Shaping a nanobody against a fungal cupin domain

The target is an (S)-ureidoglycine aminohydrolase cupin domain-containing protein from saccharomyceta, or possibly one domain of it: MALPFKHFAKAQSDFKPPLIANENAFLGDIVSSTDTEKPITSGFYRLEKGTPLVYTYTYHETKIIVEGEFDITDETGQSVHAVAGDVFYFPKGSVITFTTKSYGLGFFTGQRKEGAA

The starting binder is a nanobody of 126 residues: QVQLVESGGGLVQAGDSLRLSCAASGRGFSTYFMGWFRQALGKEREFVAVILRGGVVTYYTDSVKGRFTISRDNAKNTVYLQMNSLKPEDTAVYYCARSDSEGIFSFSDTSEYDYWGQGTQVTVSS

Here is the predicted structure of the unmutated complex.
Amino acid sequence: MALPFKHFAKAQSDFKPPLIANENAFLGDIVSSTDTEKPITSGFYRLEKGTPLVYTYTYHETKIIVEGEFDITDETGQSVHAVAGDVFYFPKGSVITFTTKSYGLGFFTGQRKEGAA
Amino acid sequence: QVQLVESGGGLVQAGDSLRLSCAASGRGFSTYFMGWFRQALGKEREFVAVILRGGVVTYYTDSVKGRFTISRDNAKNTVYLQMNSLKPEDTAVYYCARSDSEGIFSFSDTSEYDYWGQGTQVTVSS
């Protein structure tokens, strides 16, 4: 059975993730695998300056920052100022806080079903 | 089950300090987010401070930054609010709250918290 790839041209600029939390946190999924046991889901996360987003991961996720900036803090107090090109791994079970002084945009892939964020 | 019991409220003068305690019953205290909220007469309950389960990361409402400090002692199942340089506008009933949230945690939203104490009155006279 043939398995064609999917192409999302200019997704970084053209996909507009919806508001999901507070006044300022936007997240949307663009594609998910159909695997029932070990699905992966990719999408974009945008944060505007404002309320910090606190997130508890129930799955493993990687994220690359593609625009702007974030300050990303884990529960040990480790904090990184992230810019475009920076890659993160958020382990299942971790608590991560996202803030920004302006805005930030990240592309993620998490081991979860669509809409499970 | 889970009970949260606040203590340490009282009548003080402007500029004084006061330390609130919140004793939590039940197991697993160290795995929960803990917050303080307050409600002045005739107003809605408002966010004051939150401490994440690791005890290191904290957030405060702007009007208390630099004056109030939230902390937790996981061995004693207790969360504290140290309130320094108290002002009459800090007069309120102070509530301890616990969140079991996974995923998004909107820490200033009362609906994120599953358990609440009965409150302790703090009155700051000028």

The site consists of target strand residues, including V54, Y55, T56, V95 and T97, together with loop residues such as I20, A21, N22, P52, T58 and E75. The nanobody's CDR3 loop pairs its backbone with target V54 and T56, CDR2 reaches from target P52 to E75, and CDR1 meets target V95. Numbering runs sequentially along each chain and follows no antibody scheme. Every structure and outcome here is a computational prediction, and no binding has been measured.

The first variant, F33V in CDR1, is predicted to diminish binding greatly. The binder's F33 rests against target V95, and with valine in its place the nanobody has no reliable modelled position. Valine is also hydrophobic, but it is probably too short to reach the surface that the ring covers.

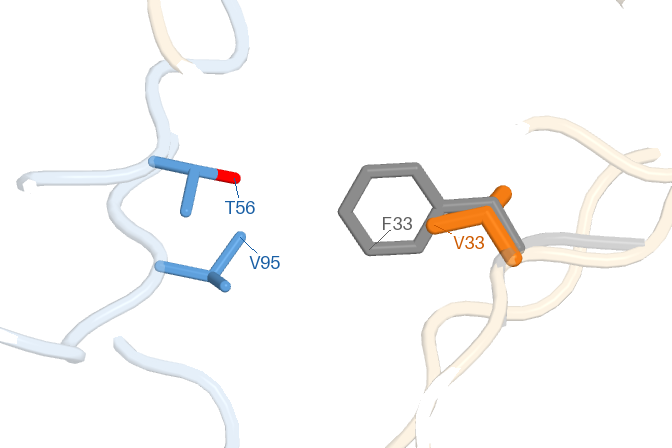
F33V beside target T56 and V95, with the old side chain in gray, the new one in orange and target residues in blue. Throughout, dashed lines are the polar contacts of just the one model drawn; the discussion ignores those that don't recur across predictions.

Combining V57I in CDR2 with S101Q and F105W in CDR3 sharply reduces predicted binding. Binder V57 and S101 only graze the target, whereas F105 lies against target V54 and shares a backbone hydrogen bond with it. The variant yields no dependable complex. A bulkier ring might disturb that backbone pairing, but the three mutations cannot be judged separately.

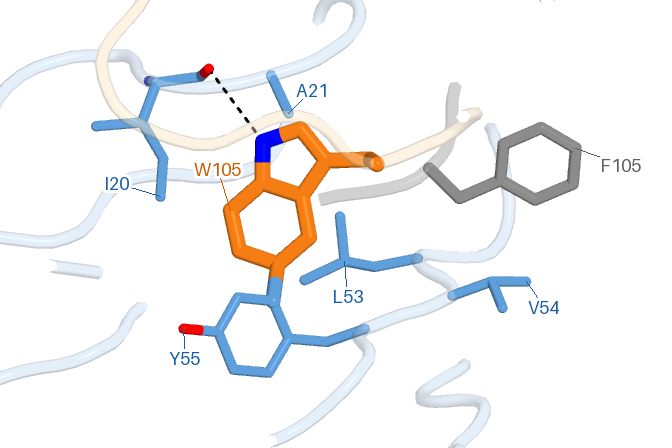
F105W with target I20, A21, L53, V54 and Y55.

S106M in CDR3 is predicted to boost binding. The serine hydrogen-bonds to target N22, while methionine gives up that bond and settles against both A21 and N22. Covering this target loop with a flexible, nonpolar side chain seems to be worth more than a small polar contact, for which water can compete. This variant becomes the best design so far.

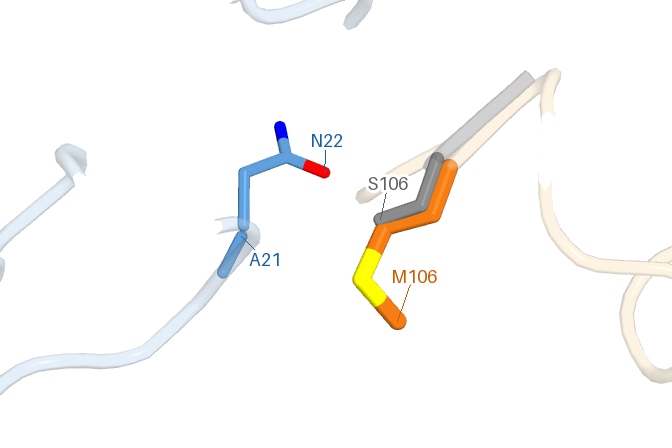
S106M next to target A21 and N22.

With G54D and V57F in CDR2 and E102Q in CDR3 added together, predicted binding is improved. Where valine made only glancing contact, binder F57 covers target P52, V54 and T97. Binder Q102 lies against target T58 as the glutamate did, but without the charge. Binder D54 makes fuller contact with target E75 than glycine did, although this brings like charges together. Elsewhere, binder R53 loses touch with target V95, and binder Y59 with target T97. The new packing may outweigh these costs, but no single mutation can be credited. All three are carried forward.

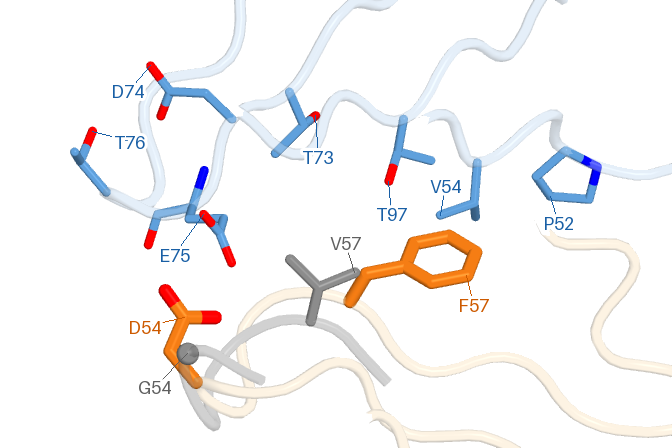
V57F and G54D among target P52, V54, E75 and T97.

F33Y reduces predicted binding relative to the best design so far. The binder's new tyrosine forms a hydrogen bond to target T56, but the ring's contact with target V95 disappears. The polar bond apparently fails to repay the lost hydrophobic packing, and phenylalanine stays.

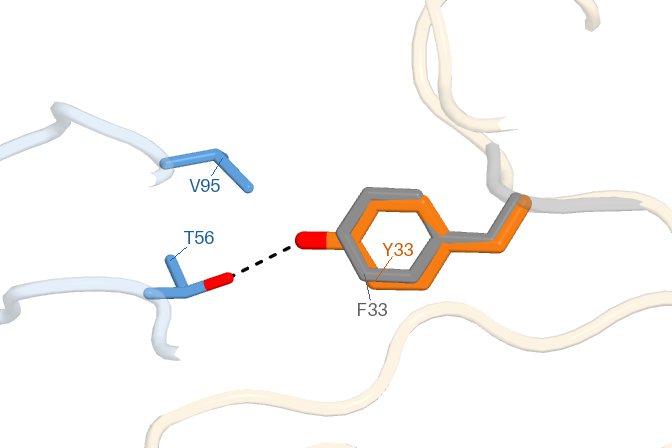
F33Y near target T56 and V95.

After Y59W in CDR2, predicted binding is essentially unchanged. Tyrosine and tryptophan both sit against target P52, a common arrangement between an aromatic ring and a proline. The larger ring finds no additional partner, and the binder keeps Y59.

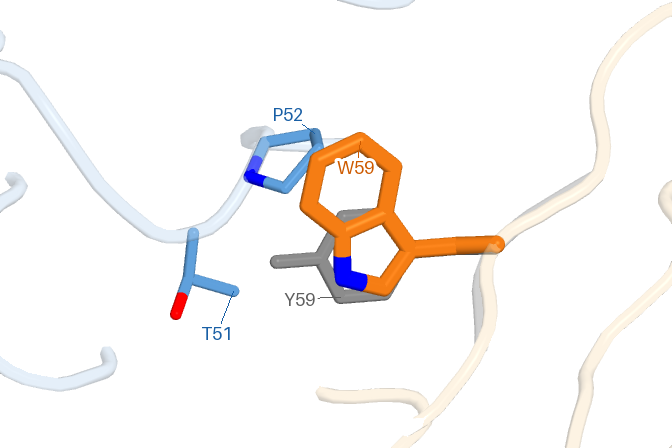
Y59W alongside target T51 and P52.

F57R in CDR2 is predicted to boost binding. The phenylalanine lay on target P52, V54 and T97. Arginine instead runs along target D74, E75 and V95, hydrogen-bonding to T97 and to the backbones of T73 and V95. Its neighbours change too: binder Y59 gains packing with target V54 and a hydrogen bond to target T97, and the close approach of like charges between binder D54 and target E75 is gone. Arginine plausibly suits this patch because it is long, donates hydrogen bonds to backbone carbonyls and brings positive charge to an acidic area. R57 joins the best design so far.

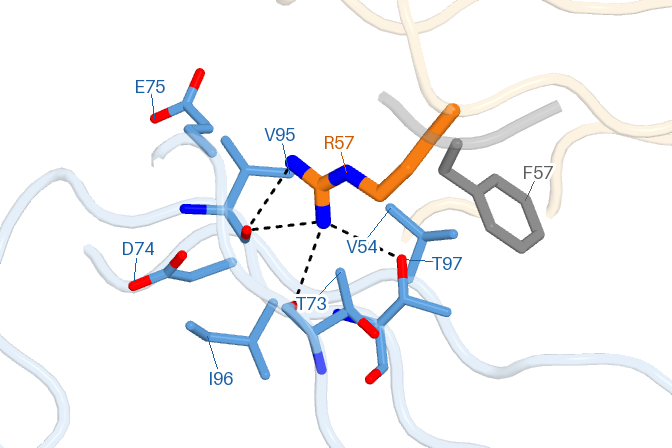
F57R with target T73, D74, E75, V95 and T97.

With Q102M in CDR3, predicted binding is greatly reduced. Both side chains lie against target T58, so the contacts do not explain the difference. This position may prefer a polar group, which glutamine and the original glutamate both supply.

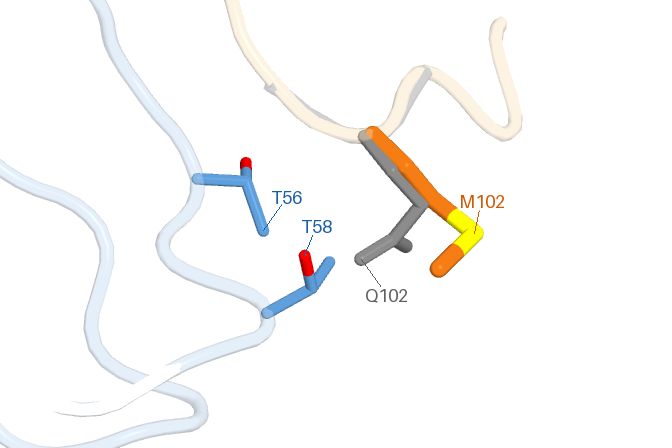
Q102M beside target T56 and T58.

R53H in CDR2 leaves predicted binding about the same. The arginine makes a salt bridge with target E75 and a hydrogen bond to the backbone of target G93. Histidine replaces these with packing against target E75 and V95, while binder R57 loses its contact with E75. The exchange appears roughly even, which suggests that a conspicuous salt bridge can be dispensable. R53 is retained.

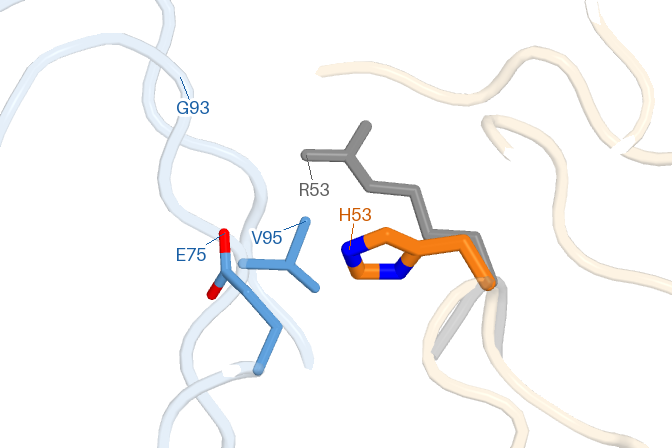
R53H among target E75, G93 and V95.

A variant carrying F33H, D54S and M106S, one in each CDR, is predicted to diminish binding substantially. Binder H33 still meets target V95, and S54 adds hydrogen bonds to target E75, where aspartate only packed. However, binder S106 merely brushes target A21 and N22, giving up methionine's packing on A21. Binder R57 also loses its contact with target D74 and its bonds to the backbones of T73 and V95. These losses probably outweigh the new bonds, though the share of each mutation is unknown.

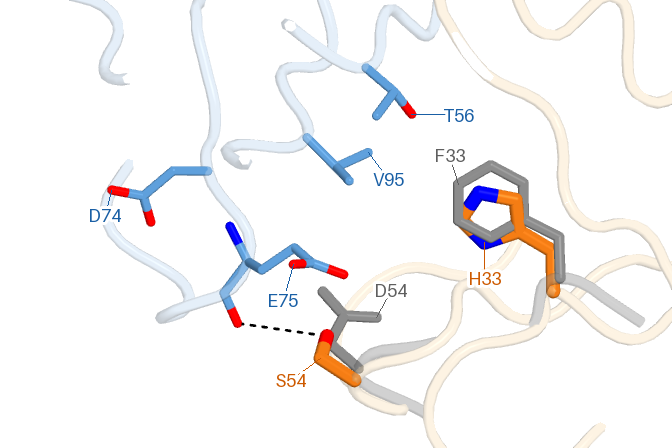
D54S and F33H with target T56, D74, E75 and V95.

L52M in CDR2 causes a large reduction in predicted binding. Methionine touches target V54 just as leucine does, so the contacts offer no clear cause. One possibility is that leucine's compact, branched shape fits this spot better than a longer, more flexible chain.

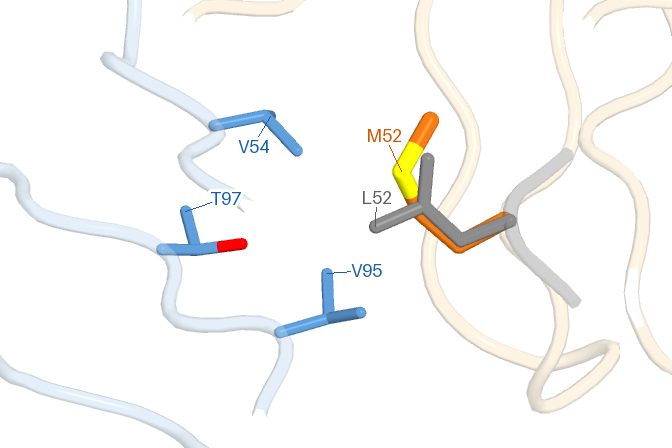
L52M near target V54, V95 and T97.

Together, D54R and Y59N in CDR2 and F107E in CDR3 are predicted to diminish binding severely. Beforehand, binder D54 touches target E75, binder Y59 spans target P52, V54 and T97, and binder F107 covers target T51 and V54. Afterwards, no trustworthy arrangement of the two proteins emerges. Replacing the aromatic rings around target V54 with polar or charged groups is a likely cause, although the new arginine may also contribute.

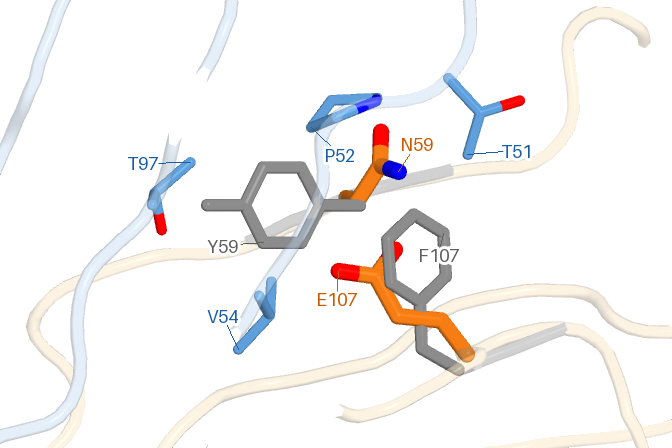
Y59N and F107E, overlaid on the earlier design's pose, with target T51, P52, V54 and T97.

Predicted binding is much reduced by G103L in CDR3. The backbone hydrogen bond with target T56 survives, and leucine even adds contacts with target Y55 and T58, so the contacts alone do not account for the result. Glycine can adopt backbone angles that are costly for other residues, and the loop may depend on that freedom.

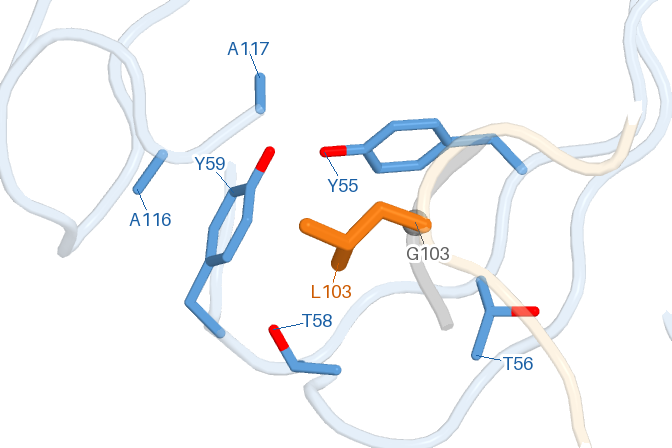
G103L beside target Y55, T56 and T58.

I104V in CDR3 has little effect on predicted binding. Isoleucine nestles against target I20, A21 and Y55, while the shorter valine keeps Y55 and trades the other partners for target L53. This hydrophobic patch seems to accept either branched side chain. The binder keeps I104.

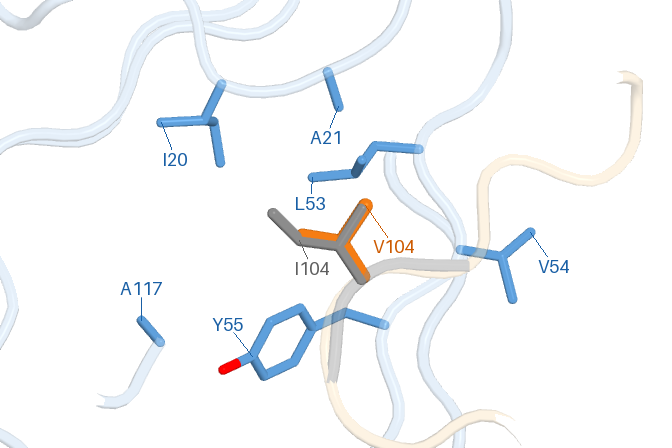
I104V among target I20, A21, L53 and Y55.

L52Y is predicted to diminish binding greatly. Leucine rests on target V54, but with tyrosine the nanobody cannot be placed with any certainty. The ring may be too bulky or its hydroxyl poorly accommodated. Taken with L52M, this suggests that the position is sensitive to side-chain shape.

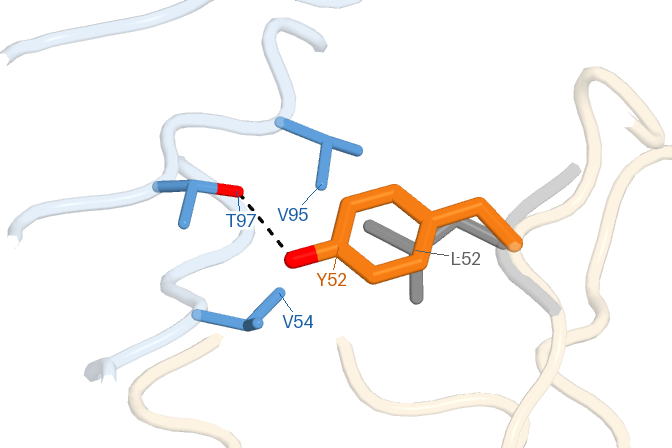
L52Y with target V54, V95 and T97.

With R57N, predicted binding is steeply reduced. No convincing complex is modelled, so the new contacts are unknown. Asparagine can donate hydrogen bonds, but it is neutral and probably too short to bridge target T73, V95 and T97 as arginine does.

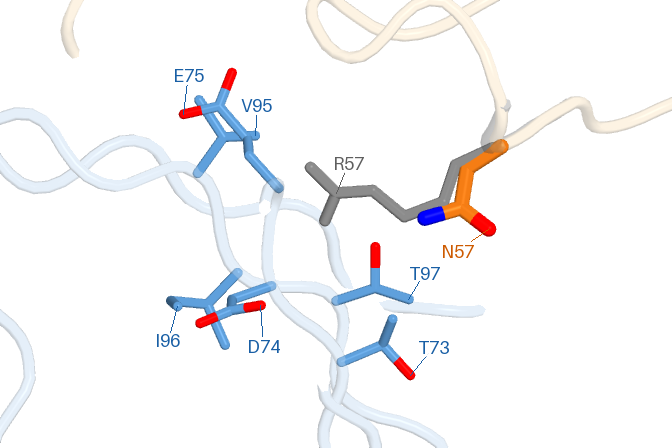
R57N, overlaid on the earlier design's pose, near target T73, D74, E75, V95 and T97.

R57S reduces predicted binding, though less drastically. Serine makes no lasting contact with the target, so arginine's hydrogen bonds and packing vanish, and binder Y59 also loses touch with target V54. Polarity alone appears insufficient at a position that calls for reach.

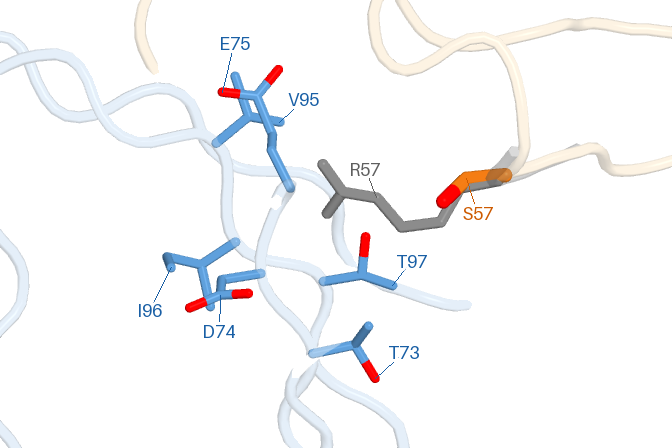
R57S beside target T73, D74, E75, V95 and T97.

F33N is predicted to diminish binding. The small, polar asparagine holds no consistent contact with the target, whereas phenylalanine lies on target V95. Along with the valine and tyrosine variants, this points to a preference for a ring that is both large enough to reach and wholly nonpolar.

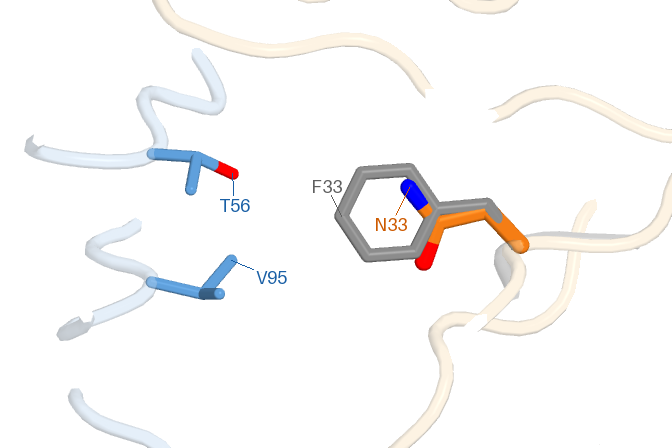
F33N next to target T56 and V95.

The best design overall is the one reached with F57R. It differs from the starting nanobody by G54D, V57R, E102Q and S106M, and its predicted binding is greatly improved, with a confidently modelled interface. Its sequence is: QVQLVESGGGLVQAGDSLRLSCAASGRGFSTYFMGWFRQALGKEREFVAVILRDGVRTYYTDSVKGRFTISRDNAKNTVYLQMNSLKPEDTAVYYCARSDSQGIFMFSDTSEYDYWGQGTQVTVSS

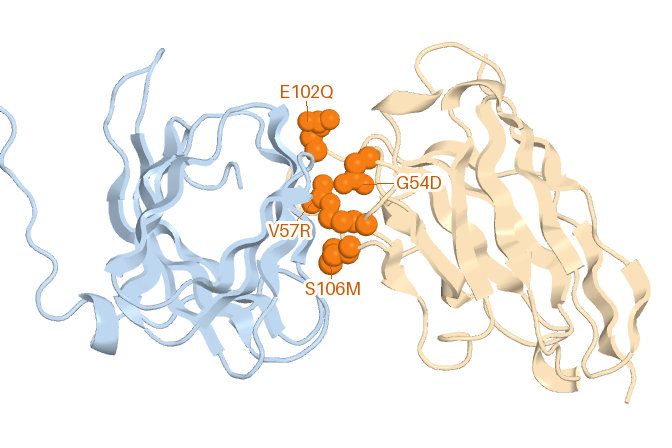
The whole final complex, with the target in pale blue, the binder in pale orange and the side chains that differ from the start as orange spheres.

Against this target, the predictions favor a binder that combines backbone pairing with well-fitted hydrophobic side chains. Binder G103 and F105 pair with the backbone of target T56 and V54, and binder L52, Y59, F105 and F107 gather around target V54. Phenylalanine at binder position 33 covers target V95, while a branched hydrophobic residue at 104 and methionine at 106 serve the patch around target Y55 and A21. The clearest polar preference is arginine at binder position 57, long enough to reach the target backbone beside acidic D74 and E75. Binder D54 and Q102 belong to the favored design, although their gains over the starting residues are never isolated.

The predictions leave room in the binder for histidine at 53, valine at 104 and, at least before R57 is present, tryptophan at 59. They argue against short polar residues at 57, smaller or more polar residues at 33, methionine or tyrosine at 52, methionine at 102 and a bulky residue in place of G103. Less certainly, since those mutations come in combination, they also discourage enlarging F105 or removing the aromatic rings at 59 and 107.